# Substitutions in a nanobody against a PepSY-like domain

The surface this nanobody covers is a stretch of β-strands and adjoining loops, rich in aspartate and glutamate, with a few nonpolar side chains among them. It belongs to a putative beta-lactamase-inhibitor-like PepSY-like domain-containing protein from Cytophagales. All structures and binding changes described here are computed predictions, not measurements.

Target sequence: MKTVRFVLSGLLIWGLTACDQEKNVTPEALPQNAQNFIRTHFPQETILQVVKERDGLTTGFDVILSNGFDLDFTKSGECTQVDGKDQAIPDAVINPEKIRTYVQTNFSQQTIVSWEKNENDRDRYSIELSNGLDLNFDKNGDFLRVDD

Starting nanobody: DVQLVESGGGSVQAGGSLRLSCAASGKTFSIKHMGWFRQAPGKEREGVAAGRTGRDRTYYADSVKGRFTVSLDNAENTVYLQMNSLKPEDTALYYCAASRSISRRYFFEGEPDYWGQGTQVTVSS

Computed backbone of the complex, before any changes:
């Protein structure tokens, strides 16, 4: 009579929690350089969630910060995406520096709200501006095109 | 991972309307674009419409602009395609797709990371 209730509850939790628990890890699971990156560039934010990713042949980490920013890191801890949603991201996370210079010169009224390094790329770096334009750059940080 | 399930396909007469839905499940917070492709028999798969998650930005192929509307429900992790003024040329298998890239170019010209199985839309004269 009492055991039937507990078994049913346990089974339901297993079905849902097993999937979610396999995705989430603690912040300590991040590579040290990724933890240092977050501390350096986002000192006022806390880590809300860390998810260990599998994307085909490699693993990596997705991080959600208290301001809603979404960061991607490789398995080795290299940052490959900073998504500020509709907020400007810190200049120091936008590399190579030529990208910042290009925007300051050619789009001076806009802020950069997202940055991405594309490992399989024709376009090595992509940014998103506050006006919704997407700009693409080669491996040297030289401008390639605007996608509108 | 992420799984996409489409619904809402069917048959209509030219001038009619259909609404497609695509529900995403799994690690949905990593999705930066969601949208729709289509493939007619004997043709290459082509992008139709997409939205940037967490933003009020949408994109359309020229052939559907003004007739189709894409919308995102972030709370439900669902993308919709409202198709109005349908033409026989719109007949195709419609696929939901999602990408982890912030670049809309990687959604339309690259390969989206996740695909649904497709839903048929048939528009008769």
């Amino acid at each position: 009579m009492k055991t039937v209730r507990f078994v049913l509850s346990g089974l339901l939790i297993w079905g849902l929690t097993a999937c979610d628990q396999e995705k989430n890890v603690t912040p300590e699971a991040l590579p040290q350089n990724a933890q240092n990156f977050i501390r350096t560039h986002f000192p006022q934010e806390t880590i809300l969630q860390v998810v260990k990713e599998r994307d085909g042949l490699t693993t990596g980490f997705d991080v959600i910060l208290s301001n809603g920013f979404d960061l991607d890191f490789t398995k080795s801890g290299e940052c490959t995406q900073v998504d500020g949603k509709d907020q400007a991201i810190p200049d120091a996370v936008i590399n190579p520096e030529k990208i910042r210079t290009y925007v300051q010169t050619n789009f001076s009224q806009q802020t950069i709200v997202s940055w991405e390094k594309n490992e399989n790329d024709r376009d090595r770096y992509s940014i998103e501006l506050s006006n919704g334009l997407d700009l693409n750059f080669d491996k040297n940080g030289d401008f390639l095109r605007v996608d509108d | 991972d992420v799984q996409l399930v489409e619904s809402g396909g069917g048959s209509v007469q030219a001038g009619g309307s259909l609404r497609l839905s695509c529900a995403a499940s799994g690690k949905t917070f990593s999705i930066k674009h969601m949208g729709w492709f289509r493939q007619a028999p004997g043709k290459e798969r082509e992008g139709v419409a997409a939205g940037r998650t967490g933003r009020d930005r949408t994109y359309y192929a020229d052939s559907v602009k003004g007739r189709f509307t894409v919308s995102l429900d972030n709370a439900e992790n669902t993308v919709y395609l409202q198709m109005n003024s349908l033409k026989p040329e719109d007949t195709a298998l419609y696929y939901c797709a999602a990408s982890r890239s912030i670049s809309r170019r990687y959604f339309f010209e690259g390969e989206p990371d996740y695909w649904g199985q497709g839903t048929q839309v048939t528009v008769s004269s």

Residues are numbered sequentially along each chain, not by an antibody scheme. Every substitution is in one of the binder's three variable loops, CDR1 to CDR3. Each trial modifies the best design so far, called the working design, and is compared with it.

## Trial 1: F to L at position 29, I to H at position 102

Binder F29, in CDR1, rests against target V51, D62 and I64. Binder I102, in CDR3, lies against target Q81, S114, E116 and I127, and its backbone hydrogen-bonds to E116. As for this pair of substitutions, the binder ends up with far worse predicted binding.

No reliable complex emerges, so the new contacts are unknown. A smaller leucine or a more polar histidine could each spoil the packing, and their effects cannot be separated.

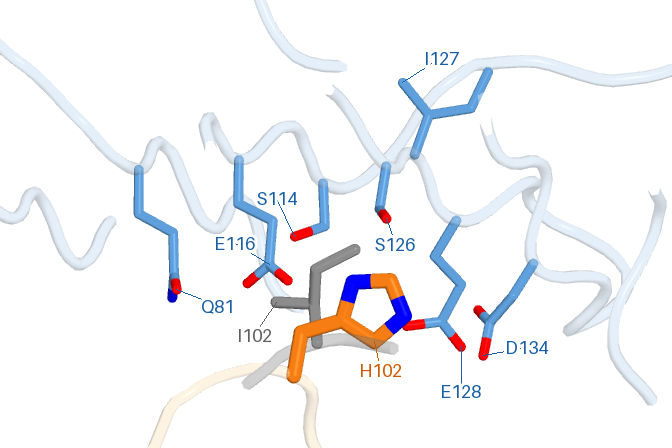
I to H at position 102 near target Q81, S114, E116 and I127, with the old side chain gray, the new one orange and target residues blue. In every panel, a dashed line is a polar contact in that particular model; a bond that most other predictions lack is treated as absent in the text.

## Trial 2: S to G at position 30

Binder S30, in CDR1, only grazes target D62 and D70. Benchmarked against the working design, the glycine variant ranks far higher for predicted binding and is carried forward.

G30 merely brushes target D70, but binder F29 now reaches target Q49, and binder R55 and R100 gain salt bridges to target D86 and E53. Some contacts disappear, including binder R57's bridge to target E128. Glycine's small size and backbone freedom may let the loop settle more favorably.

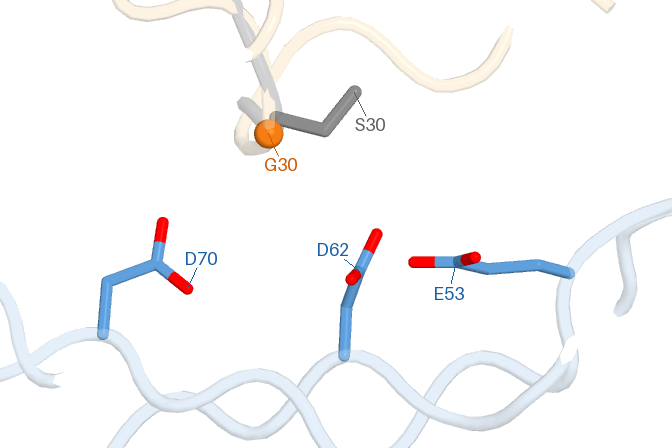
S to G at position 30, with target E53, D62 and D70.

## Trial 3: Y to L at position 106, F to W at position 107

In CDR3, binder Y106 lies against target N118 and D121 and hydrogen-bonds to both, while F107 has no lasting contact with the target. The variant brings no predicted gain or loss, and the working design stands.

L106 only skims those two target residues, and W107 stays unengaged. The tyrosine's hydrogen bonds appear dispensable, although the accompanying substitution could mask a cost.

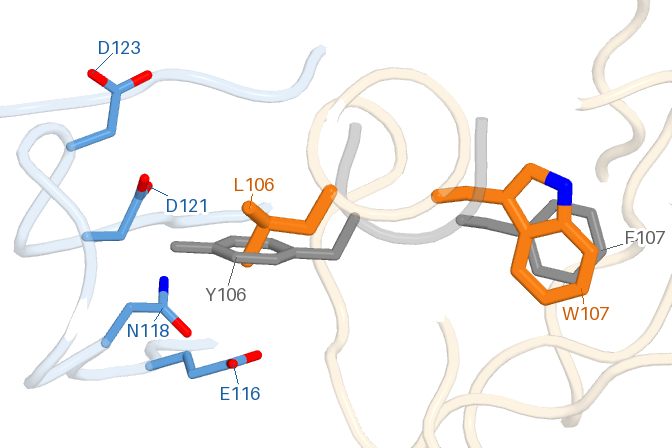
Y to L at position 106 and F to W at position 107, with target E116, N118, D121 and D123.

## Trial 4: F to N at position 29, I to E at position 102

Binder F29 now covers target Q49, V51, D62, I64 and D70, while binder I102 nestles among residues including target S114, W115, E116 and I127. As a result of these substitutions, predicted affinity falls sharply, and they are discarded.

The model finds no dependable arrangement of the two proteins. Asparagine probably suits the nonpolar V51 and I64 poorly, and glutamate would bring negative charge close to target E116 and D83. Either could explain the loss.

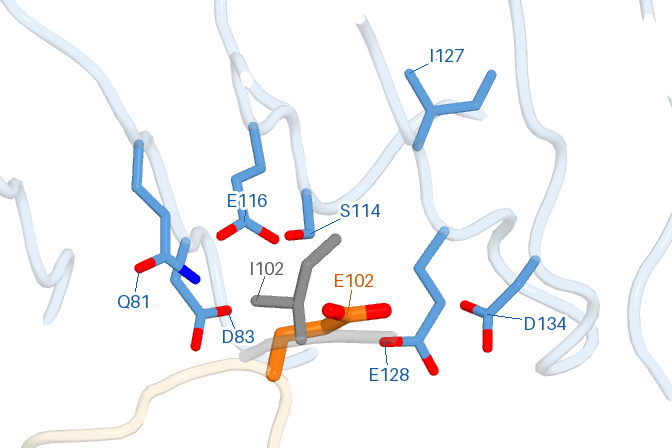
I to E at position 102, with target Q81, D83, S114, E116, I127 and E128.

## Trial 5: G to M at position 26, Y to L at position 106

Binder G26, in CDR1, makes no consistent target contact, and binder Y106 still hydrogen-bonds to target N118 and D121. The thing to know about this pair is that it strengthens the predicted interaction. Both substitutions enter the working design.

M26 grazes target E22, and L106 rests against target N118. The binder repositions, its G30 backbone hydrogen-bonding to target D62 while its R100 and I102 reach target T59 and E128. The gain may come from this reseating. L106 brought no gain alongside W107, but neither substitution here is tested alone.

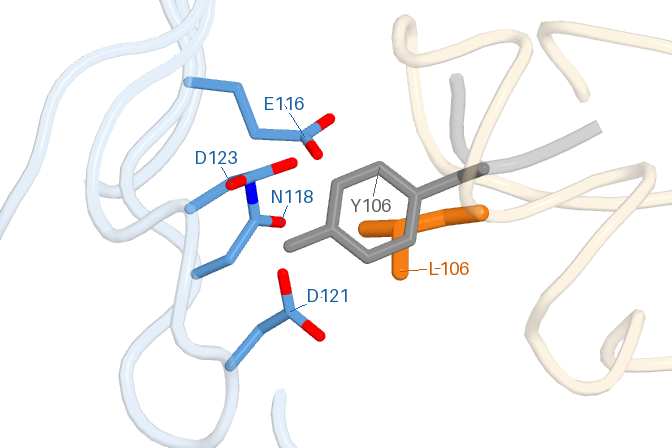
Y to L at position 106, with target E116, N118, D121 and D123.

## Trial 6: T to S at position 53

Binder T53, in CDR2, has no persistent contact with the target. By the model's reckoning, the serine variant is about as good a binder as the working design, which is retained.

S53 is equally uninvolved, so the missing methyl group probably matters little.

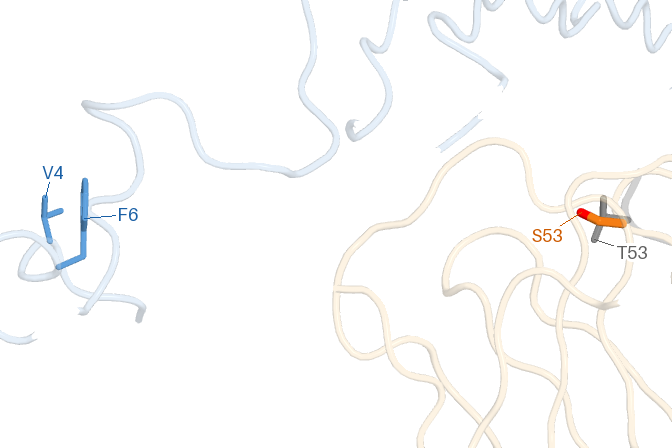
T to S at position 53, with target V4 and F6.

## Trial 7: M to N at position 26, T to Y at position 28

Binder M26 and T28, both in CDR1, each brush target E22. As for these substitutions, the binder ends up with about the same predicted binding, and neither is adopted.

N26 and Y28 form no stable target contacts. The light touches on E22 evidently contribute little.

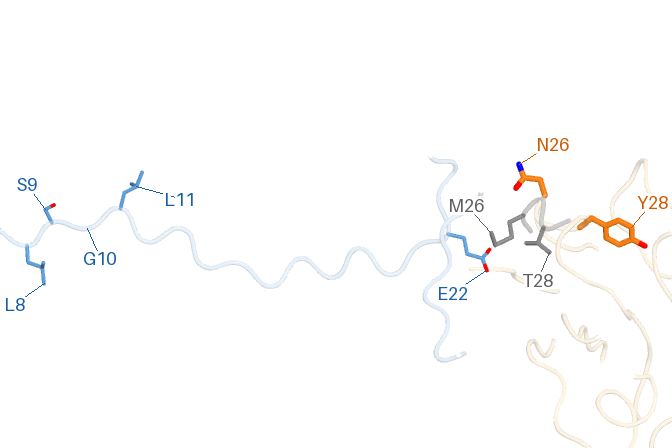
M to N at position 26 and T to Y at position 28, with target L8, S9, G10, L11 and E22.

## Trial 8: S to T at position 101

Binder S101, in CDR3, hydrogen-bonds to target E116. Benchmarked against the working design, the threonine variant ranks about equally for predicted binding, so serine stays.

T101 makes the same hydrogen bond. Both residues offer a hydroxyl to the carboxylate, which likely makes them interchangeable here.

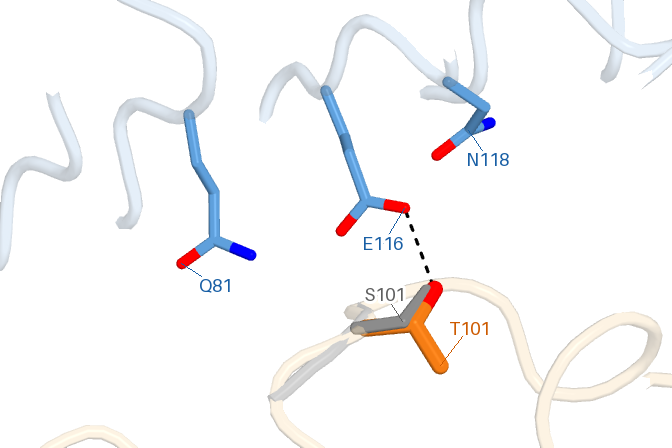
S to T at position 101, with target Q81, E116 and N118.

## Trial 9: T to W at position 28

Binder T28 sits at the rim of the interface, just reaching target E22. The tryptophan variant offers no computed gain or loss and is set aside.

Like tyrosine before it, W28 finds no lasting partner on the target. A large ring seems to add nothing without a surface to cover.

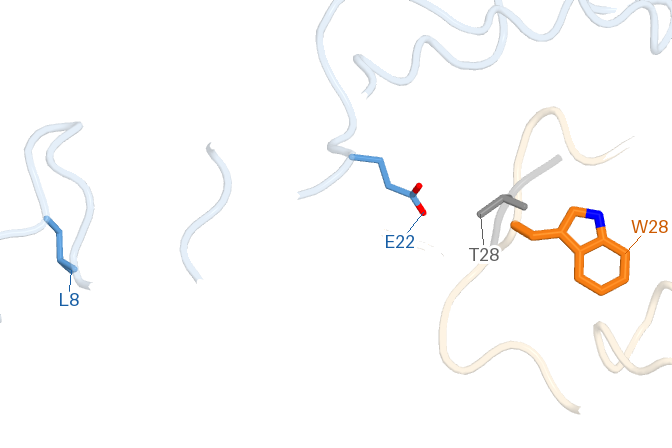
T to W at position 28, with target L8 and E22.

## Trial 10: R to Y at position 100, S to H at position 103

In CDR3, binder R100 forms salt bridges with target E53 and D72, lies against T59 and hydrogen-bonds to Q81 through its backbone. Binder S103 lightly touches target E116, S126, D134 and N136. As a result of the two substitutions, predicted affinity decreases greatly, and both are dropped.

The binder moves, and Y100 keeps only the backbone bond. H103 gains hydrogen bonds to target E116, D123, S126 and N136. Losing the arginine's charge pairing is a plausible cause, though the bulkier histidine may also displace the loop. New hydrogen bonds do not guarantee a better interface.

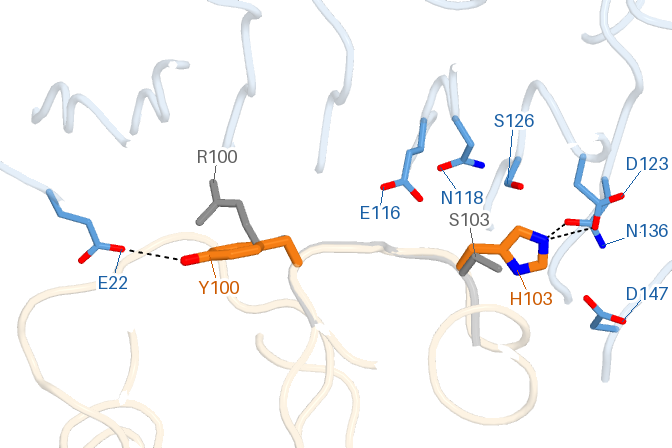
R to Y at position 100 and S to H at position 103, with target E22, E116, D123, S126 and N136.

## Trial 11: R to Q at position 105, L to F at position 106

Binder R105, in CDR3, forms salt bridges with target D121 and D123 but also lies near the positive R122 and R145. Binder L106 touches target N118. The thing to know about this pair is that it weakens the modelled interaction, so the working design is unchanged.

Q105 rests against target D147 without salt bridges, while F106 spreads over target N118, N120 and D123. The similarly aromatic tyrosine was tolerated at 106, so the lost charge is the likelier cause. Arginine's attraction to the aspartates may outweigh the nearby repulsion.

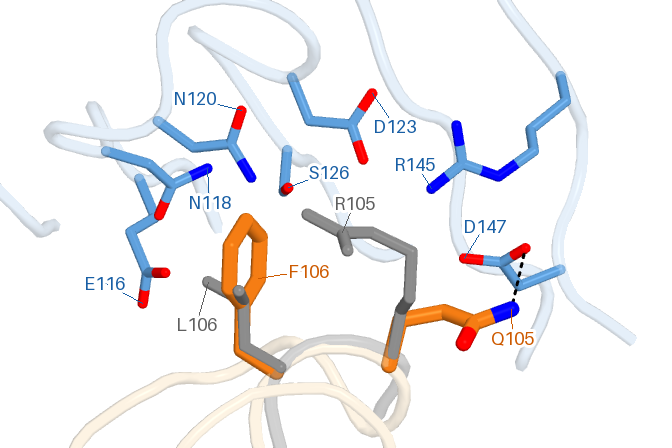
R to Q at position 105 and L to F at position 106, with target N118, N120, D123, R145 and D147.

## Trial 12: T to W at position 28, K to N at position 32

Binder T28 grazes target E22. Binder K32, also in CDR1, forms salt bridges with target D70 and D83 and a hydrogen bond with Q81. By the model's reckoning, this variant is a weaker binder than the working design, and it is not kept.

W28 again lacks a partner, N32 retains only the bond to Q81, and the binder shifts. Because W28 alone was neutral, the loss points to position 32. Short, uncharged asparagine presumably cannot replace lysine between the aspartates.

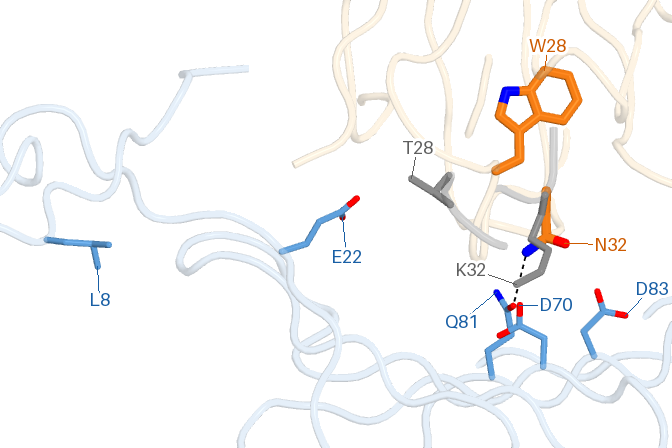
T to W at position 28 and K to N at position 32, with target E22, D70, Q81 and D83.

## Trial 13: T to V at position 53

Binder T53 remains free of regular target contacts. As for valine here, the binder ends up with essentially unchanged predicted binding, and threonine stays.

V53 does not engage the target either. Together with the serine result, this suggests that neither threonine's hydroxyl nor its methyl is needed.

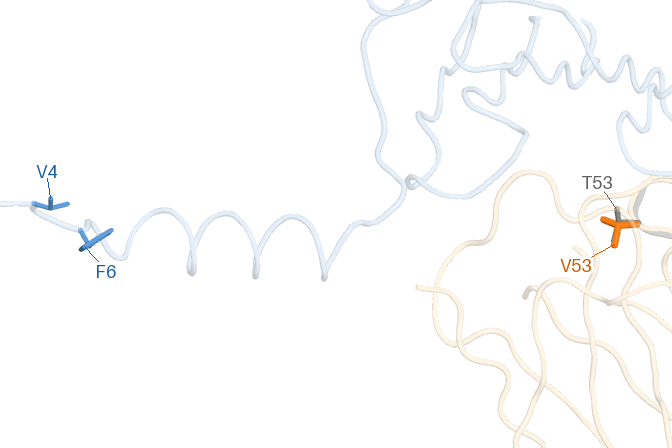
T to V at position 53, with target V4 and F6.

## Trial 14: M to P at position 26

Binder M26 has only a glancing contact with target E22. Benchmarked against the working design, the proline variant ranks about level for predicted binding and is not adopted.

P26 loses that contact, and the binder shifts. Since asparagine was also tolerated, the gain in trial 5 probably does not depend on methionine's particular side chain.

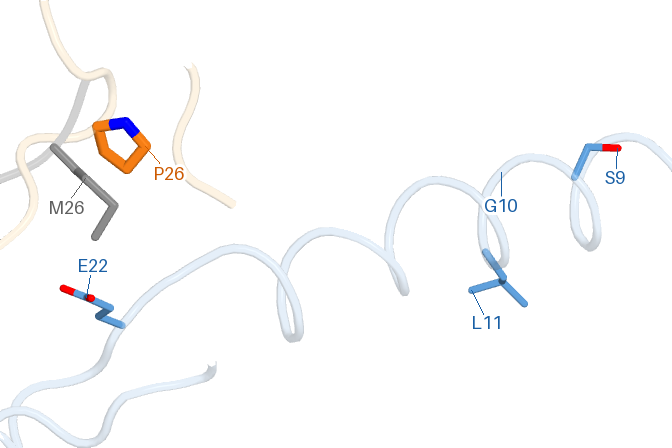
M to P at position 26, with target S9, G10, L11 and E22.

## Trial 15: D to Y at position 56, I to F at position 102

Binder D56, in CDR2, has no sustained target contact. Binder I102 fits against target Q81, S114, W115, E116, I127 and E128. This variant is one to drop, as it is predicted to bind worse.

Y56 stays unengaged. F102 reaches target D134 but loses W115 and I127, and as the binder moves, its G30 and K32 lose their bonds to target D62 and D70. The ring may be too bulky for this site, though an effect of Y56 cannot be excluded.

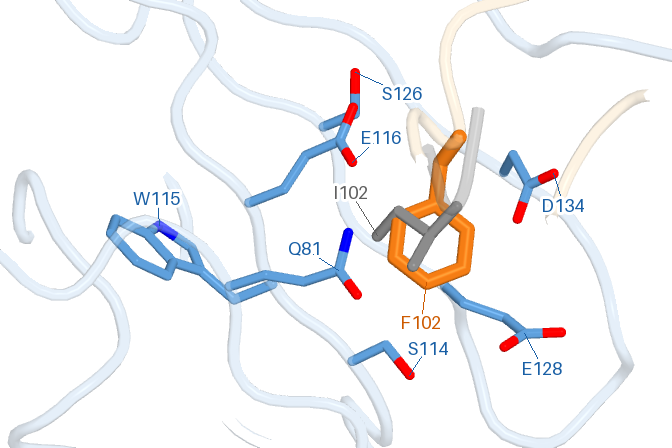
I to F at position 102, with target Q81, S114, W115, E116, E128 and D134.

## Trial 16: F to I at position 29

Binder F29 lies across target Q49, V51 and I64. With isoleucine in its place, predicted affinity holds, and the working design stands.

I29 covers the same residues and also touches target D62, so an aromatic ring seems unnecessary. This casts suspicion on H102 in trial 1, although leucine at 29 was never tested alone.

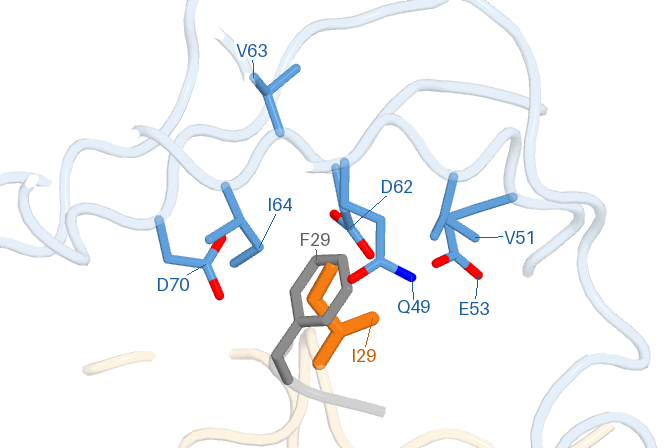
F to I at position 29, with target Q49, V51, D62 and I64.

## The resulting design

The best design comes from trial 5 and carries G to M at position 26, S to G at position 30 and Y to L at position 106. It is predicted to bind far better than the starting nanobody, with a confidently modelled interface.

Final nanobody: DVQLVESGGGSVQAGGSLRLSCAASMKTFGIKHMGWFRQAPGKEREGVAAGRTGRDRTYYADSVKGRFTVSLDNAENTVYLQMNSLKPEDTALYYCAASRSISRRLFFEGEPDYWGQGTQVTVSS

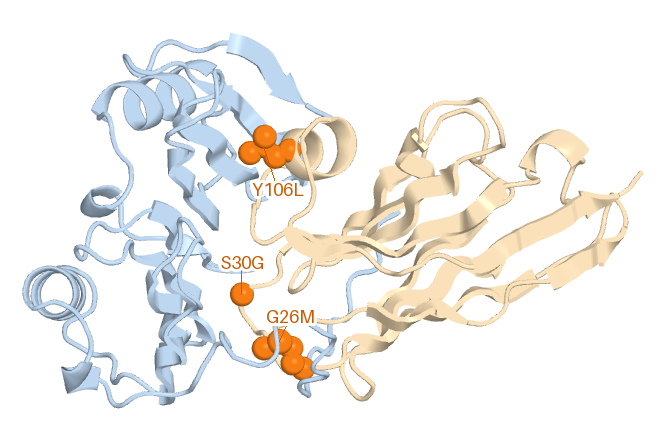
The whole final complex, with the target pale blue, the binder pale orange and side chains that differ from the start as orange spheres.

## What this target wants from a binder

The predictions favor positive side chains facing the target's acidic residues: binder K32 at D70 and D83, R100 at E53 and D72, and R105 at D121 and D123. Every variant that neutralized one of these is predicted to bind worse, with the clearest evidence for K32. Binder R52, R55 and R104 also form salt bridges but were never varied.

The predictions also favor nonpolar packing, with phenylalanine or isoleucine at binder position 29 over target V51 and I64, and isoleucine at 102 against target W115 and I127. Glycine at 30 gives the clearest single gain. Serine or threonine at 101 supplies a hydroxyl for target E116, and leucine suffices at 106. Binder positions 26, 28 and 53 tolerate varied side chains in the final background.

The changes to avoid, on these predictions, are removing the paired positive charges, making positions 29 and 102 polar, and enlarging 102, although the evidence for each comes from paired substitutions.